Engineer: The target is a DUF3219 domain-containing protein from Bacillaceae.

Target sequence: MKQNLFINDFKIEAEQIMHQFVEKDGRKVNKLTIDFIVSHEDYHDVTTLLYKNNFDVKVPDSNLSFQAKISNYATSITNLYEENSKGTFHLELQEM

Starting minibinder: DEERERIREEIEETKIELRILVKIFISLQRQLSKQDPDVSVEVTEYADGGLSITISIPADSPSYKSVITIHSIFVRLKSILQKRIKKLEKKLQ

Analyst: All structures and effects here are computed predictions, not measurements.

Engineer: If the starting binder acquires Gln82Phe, which way does binding move?

Analyst: Upward, by the prediction. In the binder's second helix, Gln82 hydrogen-bonds to the backbone of target Tyr81 and Glu82 and touches Glu83. Phenylalanine gives up those bonds and lies against both glutamates. Their side chains have nonpolar stems, which a broad ring may cover well. This becomes the working design.

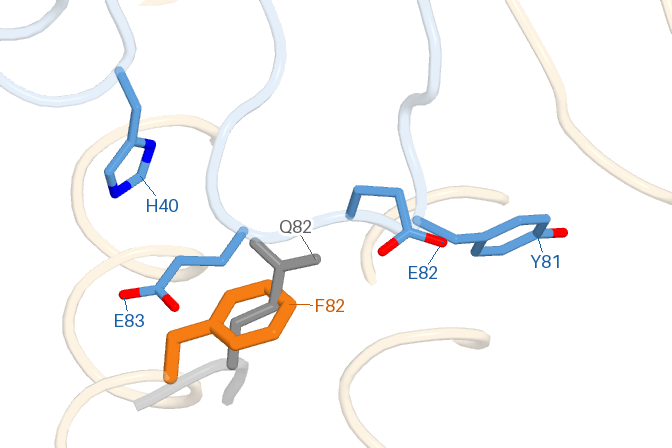
Gln82Phe near target His40, Tyr81, Glu82 and Glu83, with the old side chain gray, the new one orange and target residues blue. Throughout, dashed lines are the polar contacts of just the one model drawn; the text follows the consensus of the predictions, so the two can differ.

Engineer: Is Ser56Lys + Tyr64Gln + Phe82Tyr worth making?

Analyst: Probably not; binding is predicted to fall. On the binder's second strand, Lys56 touches target Ala74 as serine does. Tyr82 keeps the glutamate packing and adds backbone hydrogen bonds. But in the second helix, Gln64 loses tyrosine's hold on target Tyr73 and the Leu50 backbone. That is the likeliest cost, though the replacements come together.

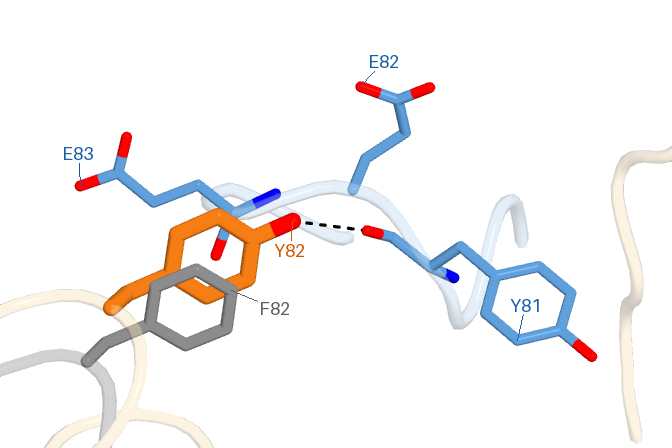
Phe82Tyr with target Tyr81, Glu82 and Glu83.

Engineer: Does Tyr64Gly gain or lose affinity against the working design?

Analyst: It is predicted to lose affinity. Glycine makes a backbone hydrogen bond to target Tyr73, but the ring packing and the bond to Leu50 disappear, as do several contacts along the binder's strand. A ring at 64 seems useful, and glycine's flexibility may also loosen the helix.

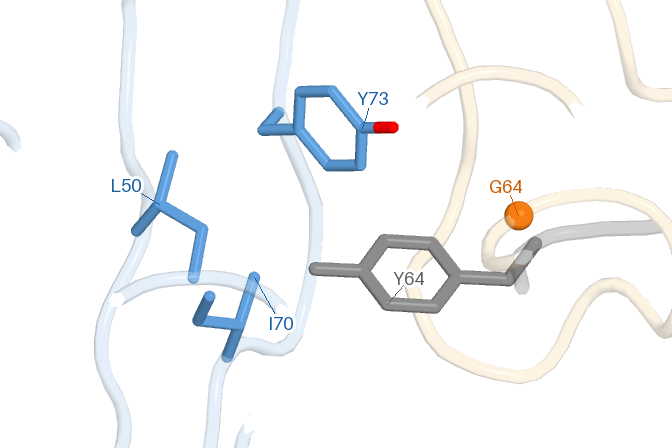
Tyr64Gly with target Leu50, Ile70 and Tyr73.

Engineer: Should Phe25Asn + Leu51Met + Ser79Asp go into affinity maturation?

Analyst: No; it seems to undermine modelled binding. Phe25, in the binder's first helix, covers target Ile77, which the small, polar asparagine no longer does. On the strand, Met51 still touches target Leu80 but loses leucine's packing on Tyr81 and its backbone bonds to Asn79 and Leu80. Asp79, in the second helix, gains a hydrogen bond to target His40, apparently too little to compensate.

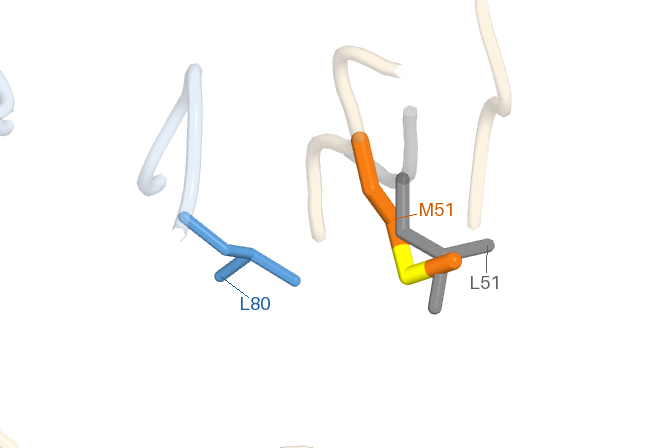
Leu51Met with target Leu80, the old binder laid onto the new pose.

Engineer: What would you expect Leu51Lys + Pro58Met + Phe82Leu to do to binding?

Analyst: Probably weaken it. Lys51 preserves the strand's backbone bonds and touches target Tyr81, but no longer packs on Leu80, a nonpolar neighbor ill suited to a charged group. Leu82 reaches Glu83 but not Glu82 on the target. Strand position 58 only grazes target Ser71 and Asn72 with either side chain. Thinner packing at 51 and 82 could explain the drop.

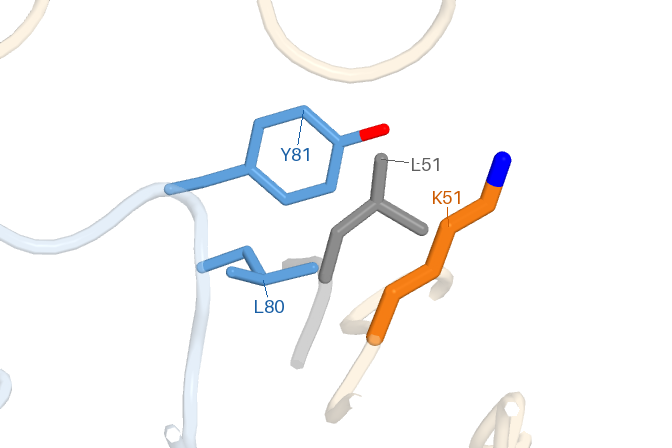
Leu51Lys with target Leu80 and Tyr81.

Engineer: Suppose the working design takes Gln31Glu. Where does binding go?

Analyst: Probably nowhere; the prediction stays flat. This first-helix position makes no lasting contact with the target as either residue, so the new charge has no evident partner. The working design keeps glutamine.

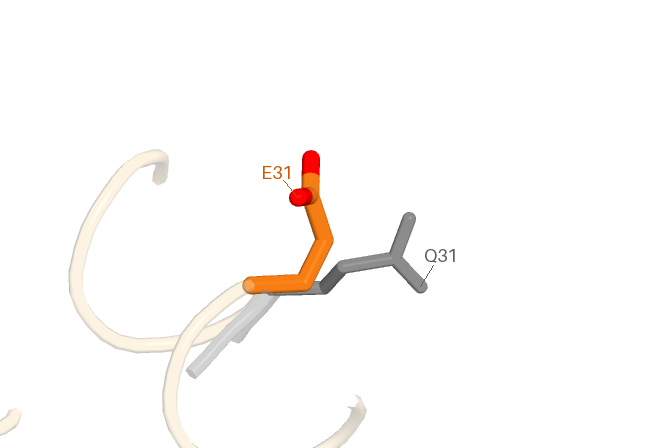
Gln31Glu, with no target residue close enough to be drawn.

Engineer: Is Phe82Arg worth it?

Analyst: Probably not; weaker binding is predicted. A positive charge looks attractive beside target Glu82 and Glu83, yet arginine forms no salt bridge. It touches Glu83 and loses the ring's contact with Glu82. Covering this surface seems to matter more than matching its charge.

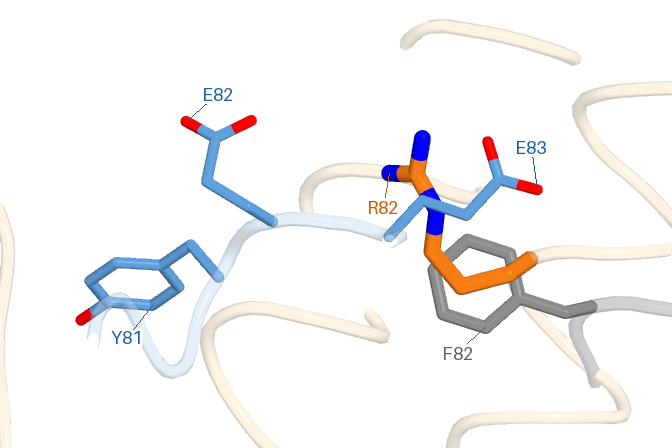
Phe82Arg with target Tyr81, Glu82 and Glu83.

Engineer: Does Ile55Thr + Lys65Arg + Lys78Ser lose or gain affinity?

Analyst: It loses predicted affinity. In the binder's second helix, Lys78 hydrogen-bonds to target Ser85 and the backbone of Leu80 and Glu82. Serine is too short for that and merely brushes His40. On the strand, Thr55 keeps its backbone pairing with target Thr75 but loses isoleucine's packing, while Arg65 rests on target Tyr51 as lysine does. I suspect position 78 most, though nothing isolates it.

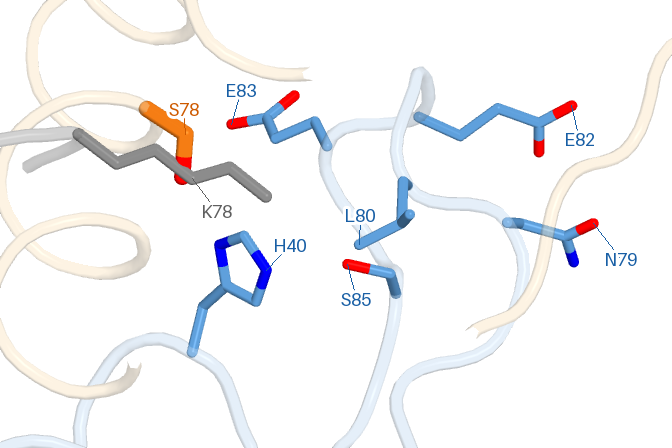
Lys78Ser with target His40, Asn79, Leu80, Glu82, Glu83 and Ser85.

Engineer: Does Lys86Gly belong in the maturation round?

Analyst: It is optional; predicted binding seems unaffected. Lys86, late in the binder's second helix, packs on target Glu83 and forms a salt bridge with it. Glycine does neither. Exposed charge pairs often add little because water competes for both partners, which may apply here. Lysine stays.

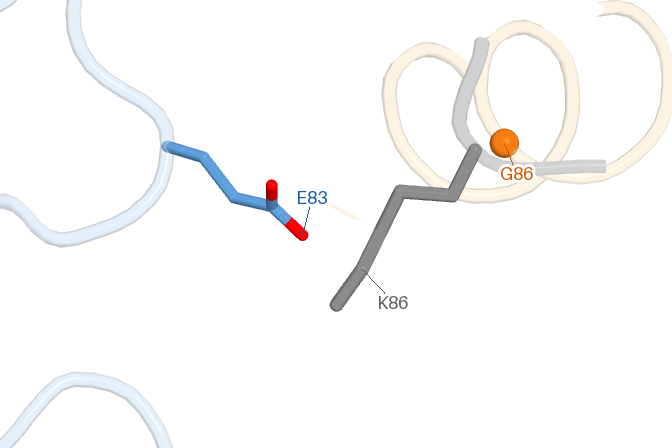
Lys86Gly with target Glu83.

Engineer: What do you expect from Lys23Arg + Ile55Thr + Val75Gly?

Analyst: Much stronger binding, by the prediction. In the first helix, Lys23 skims target Tyr81, and arginine has no steady contact in this variant. Thr55 again keeps only its backbone pairing. In the second helix, Val75 packs on target Tyr43 and His44, whereas glycine scarcely reaches His40 and Tyr43. Nearby, binder Val67 gains contact with target Tyr73, and binder His71 with target Thr75.

The contacts don't readily explain so large a gain. Removing valine may let the helix settle better, but no replacement can be credited alone. All three enter the working design.

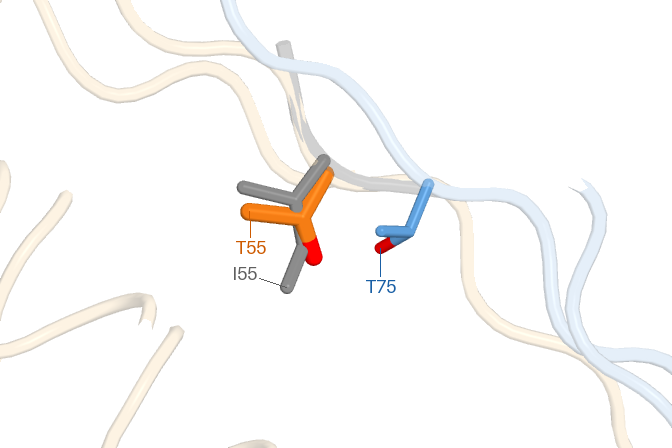
Ile55Thr with target Thr75.

Engineer: If we add Thr54Tyr + Ile57Val + Ile68Phe, which way does binding move?

Analyst: Downward, most likely. On the binder's strand, Tyr54 trades threonine's hydrogen bond to target Ser76 for packing on Ala74 and Ser76. Val57 keeps isoleucine's contacts with target Tyr73. In the second helix, Phe68 adds target Leu50 to the Thr47, Tyr51 and Tyr73 that isoleucine touches, but binder Tyr64 shifts from Tyr73 to Ile70. Crowding or the lost hydrogen bond could be responsible.

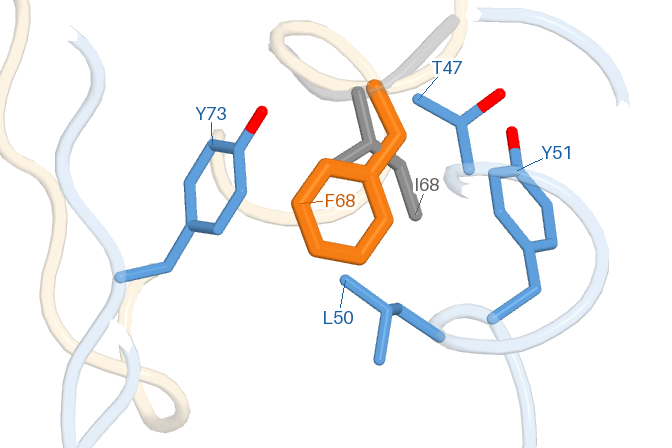
Ile68Phe with target Thr47, Leu50, Tyr51 and Tyr73.

Engineer: Would Leu51Phe + Lys65Arg + Ser79Thr be worthwhile?

Analyst: Probably not; a fall in binding is predicted. Arg65 adds a backbone hydrogen bond with target Tyr51. Thr79 bonds to target His40 and packs on Glu41, both of which serine only grazes. Binder Phe51 keeps the strand pairing and target Tyr81 but loses packing on Leu80, perhaps because a flat ring fits there less well than branched leucine.

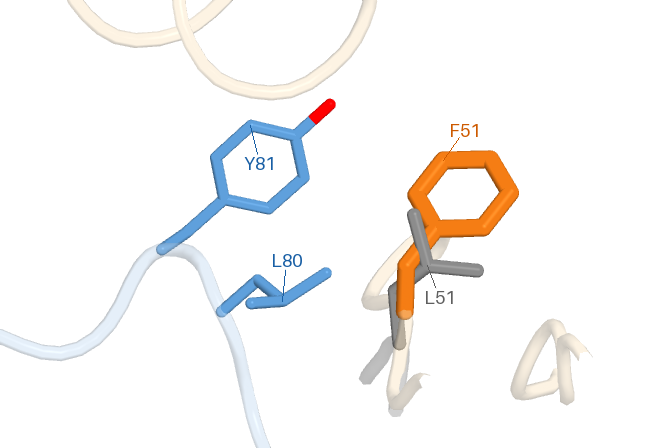
Leu51Phe with target Leu80 and Tyr81.

Engineer: Is affinity gained or lost with Tyr64Phe + Lys65Arg + His71Gln?

Analyst: Gained, according to the prediction. All three lie in the binder's second helix. Phe64 loses the hydroxyl's bond to target Leu50 but keeps a ring against Tyr73. Arg65 retains packing on target Tyr51 and bonds to its backbone. Where His71 engages only target Thr75, glutamine's flexible amide hydrogen-bonds to both Thr75 and Tyr73 and packs on the latter.

Binder Ile68 also reaches target Leu50, and binder Thr69 bonds to target Tyr51. The gain may reflect this whole network, and all three replacements join the working design.

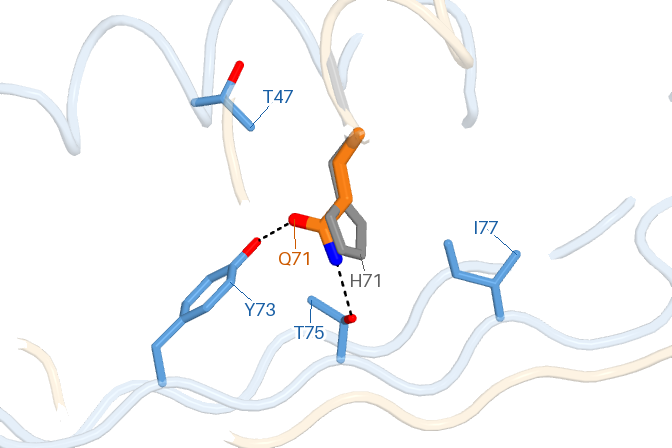
His71Gln with target Thr47, Tyr73, Thr75 and Ile77.

Engineer: Should Lys15Arg + Ser79Thr + Lys86Arg go into maturation?

Analyst: They are optional; modelled binding hardly changes. Position 15, in the first helix, has no steady target contact either way. Thr79 leans on target Glu41, and Arg86 preserves the salt bridge to Glu83 without lysine's packing. These look like mild changes at the margins, and none is kept.

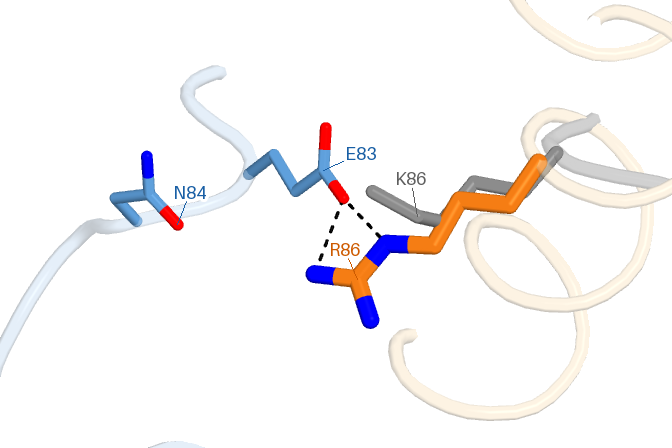
Lys86Arg with target Glu83 and Asn84.

Engineer: What should Ile57Val + Gln71Ile + Phe82Gln do to binding strength?

Analyst: Probably nothing, on the prediction. Val57 again preserves the contacts with target Tyr73. Ile71 exchanges glutamine's hydrogen bonds for packing on target Tyr43, Tyr73 and Thr75, while Gln82 loses contact with target Glu82. Since phenylalanine outperforms glutamine at 82 in the earlier comparison, the other changes may be offsetting a loss. The working design stands.

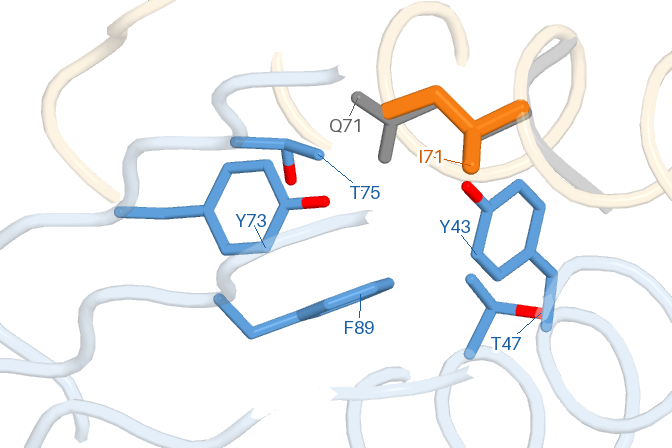
Gln71Ile with target Tyr43, Thr47, Tyr73, Thr75 and Phe89.

Engineer: If the working design acquires Arg65Leu + Gly75Val + Ser79Ala, where does binding go?

Analyst: Sharply downward, in the prediction. Leu65 still packs on target Tyr51 but lacks arginine's bond to its backbone. Ala79 just brushes target His40. Val75 regains contact with target Tyr43, while other helix contacts disappear: binder Ile68 with Thr47, Gln71's packing on Tyr73, and binder Ser72's bond to His44. Valine may be propping the helix away. Both large swings involve binder position 75, which supports that idea without proving it.

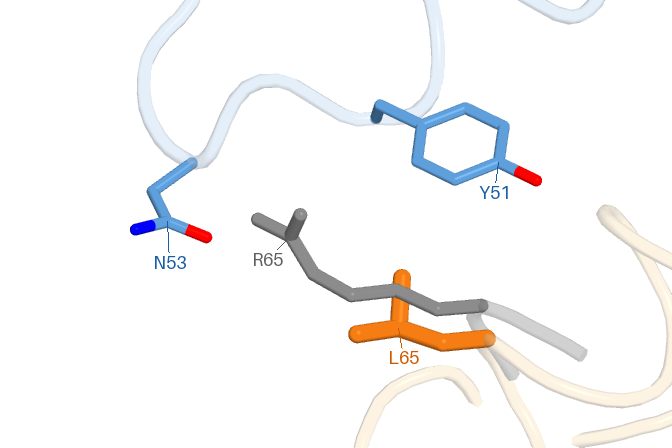
Arg65Leu with target Tyr51 and Asn53.

Engineer: Is Ser79Thr worth it alone?

Analyst: Not for binding; no change is expected. Serine barely reaches target His40 and Glu41, and threonine's extra methyl adds packing on Glu41 without evident benefit, so serine stays. This also points suspicion toward Leu51Phe in the earlier variant combining it with Thr79 and Arg65.

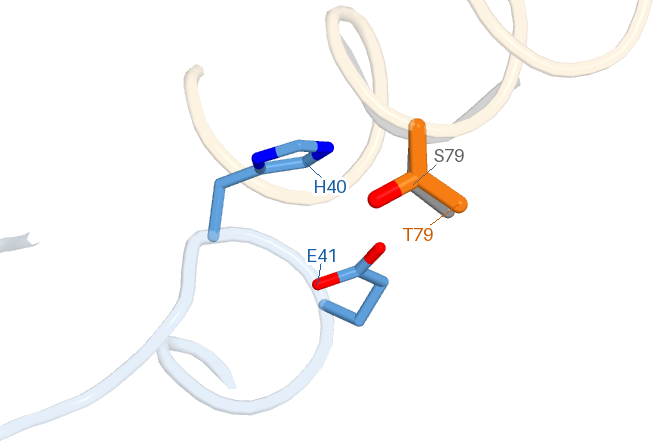
Ser79Thr with target His40 and Glu41.

Engineer: Which design comes out best overall?

Analyst: The one carrying Lys23Arg + Ile55Thr + Tyr64Phe + Lys65Arg + His71Gln + Val75Gly + Gln82Phe. It is predicted to bind far better than the start, with a confidently modelled interface in which Arg23 now hydrogen-bonds to target Tyr81.

Its sequence: DEERERIREEIEETKIELRILVRIFISLQRQLSKQDPDVSVEVTEYADGGLSITTSIPADSPSFRSVITIQSIFGRLKSILFKRIKKLEKKLQ

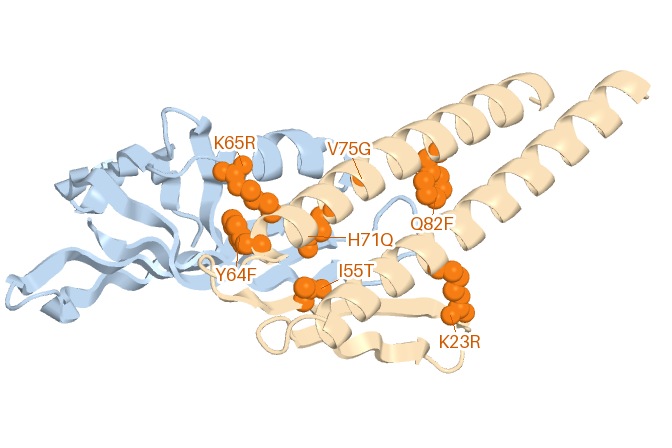
The whole final complex, with the target pale blue, the binder pale orange and side chains that differ from the start as orange spheres.

Engineer: What does this target want from a binder?

Analyst: The predictions favor a strand paired backbone to backbone with the target's stretch from Ser71 to Leu80, through binder positions 51, 53, 55, 57 and 59. Around it, they favor nonpolar cover for target Ile77, Leu80 and Tyr81, supplied by residues such as binder Phe25 and Leu51.

Along the second helix, they favor a ring at 64 against target Tyr73, isoleucine at 68, and arginine at 65 beside target Tyr51. Position 71 appears to accept hydrogen bonding or nonpolar packing. Glycine at 75, a long lysine at 78 reaching the target's loop, and phenylalanine at 82 across the glutamates complete the pattern. Only the preferences at 64 and 82 are backed by single replacements.

They argue against removing the ring at 64, putting arginine at 82 just to match charge and, less directly, restoring valine at 75, shortening Lys78 or replacing Leu51. Binder positions 31, 79 and 86 look tolerant of the single changes tried. Added contacts alone are a poor guide, since the largest predicted gain comes with smaller side chains at 55 and 75.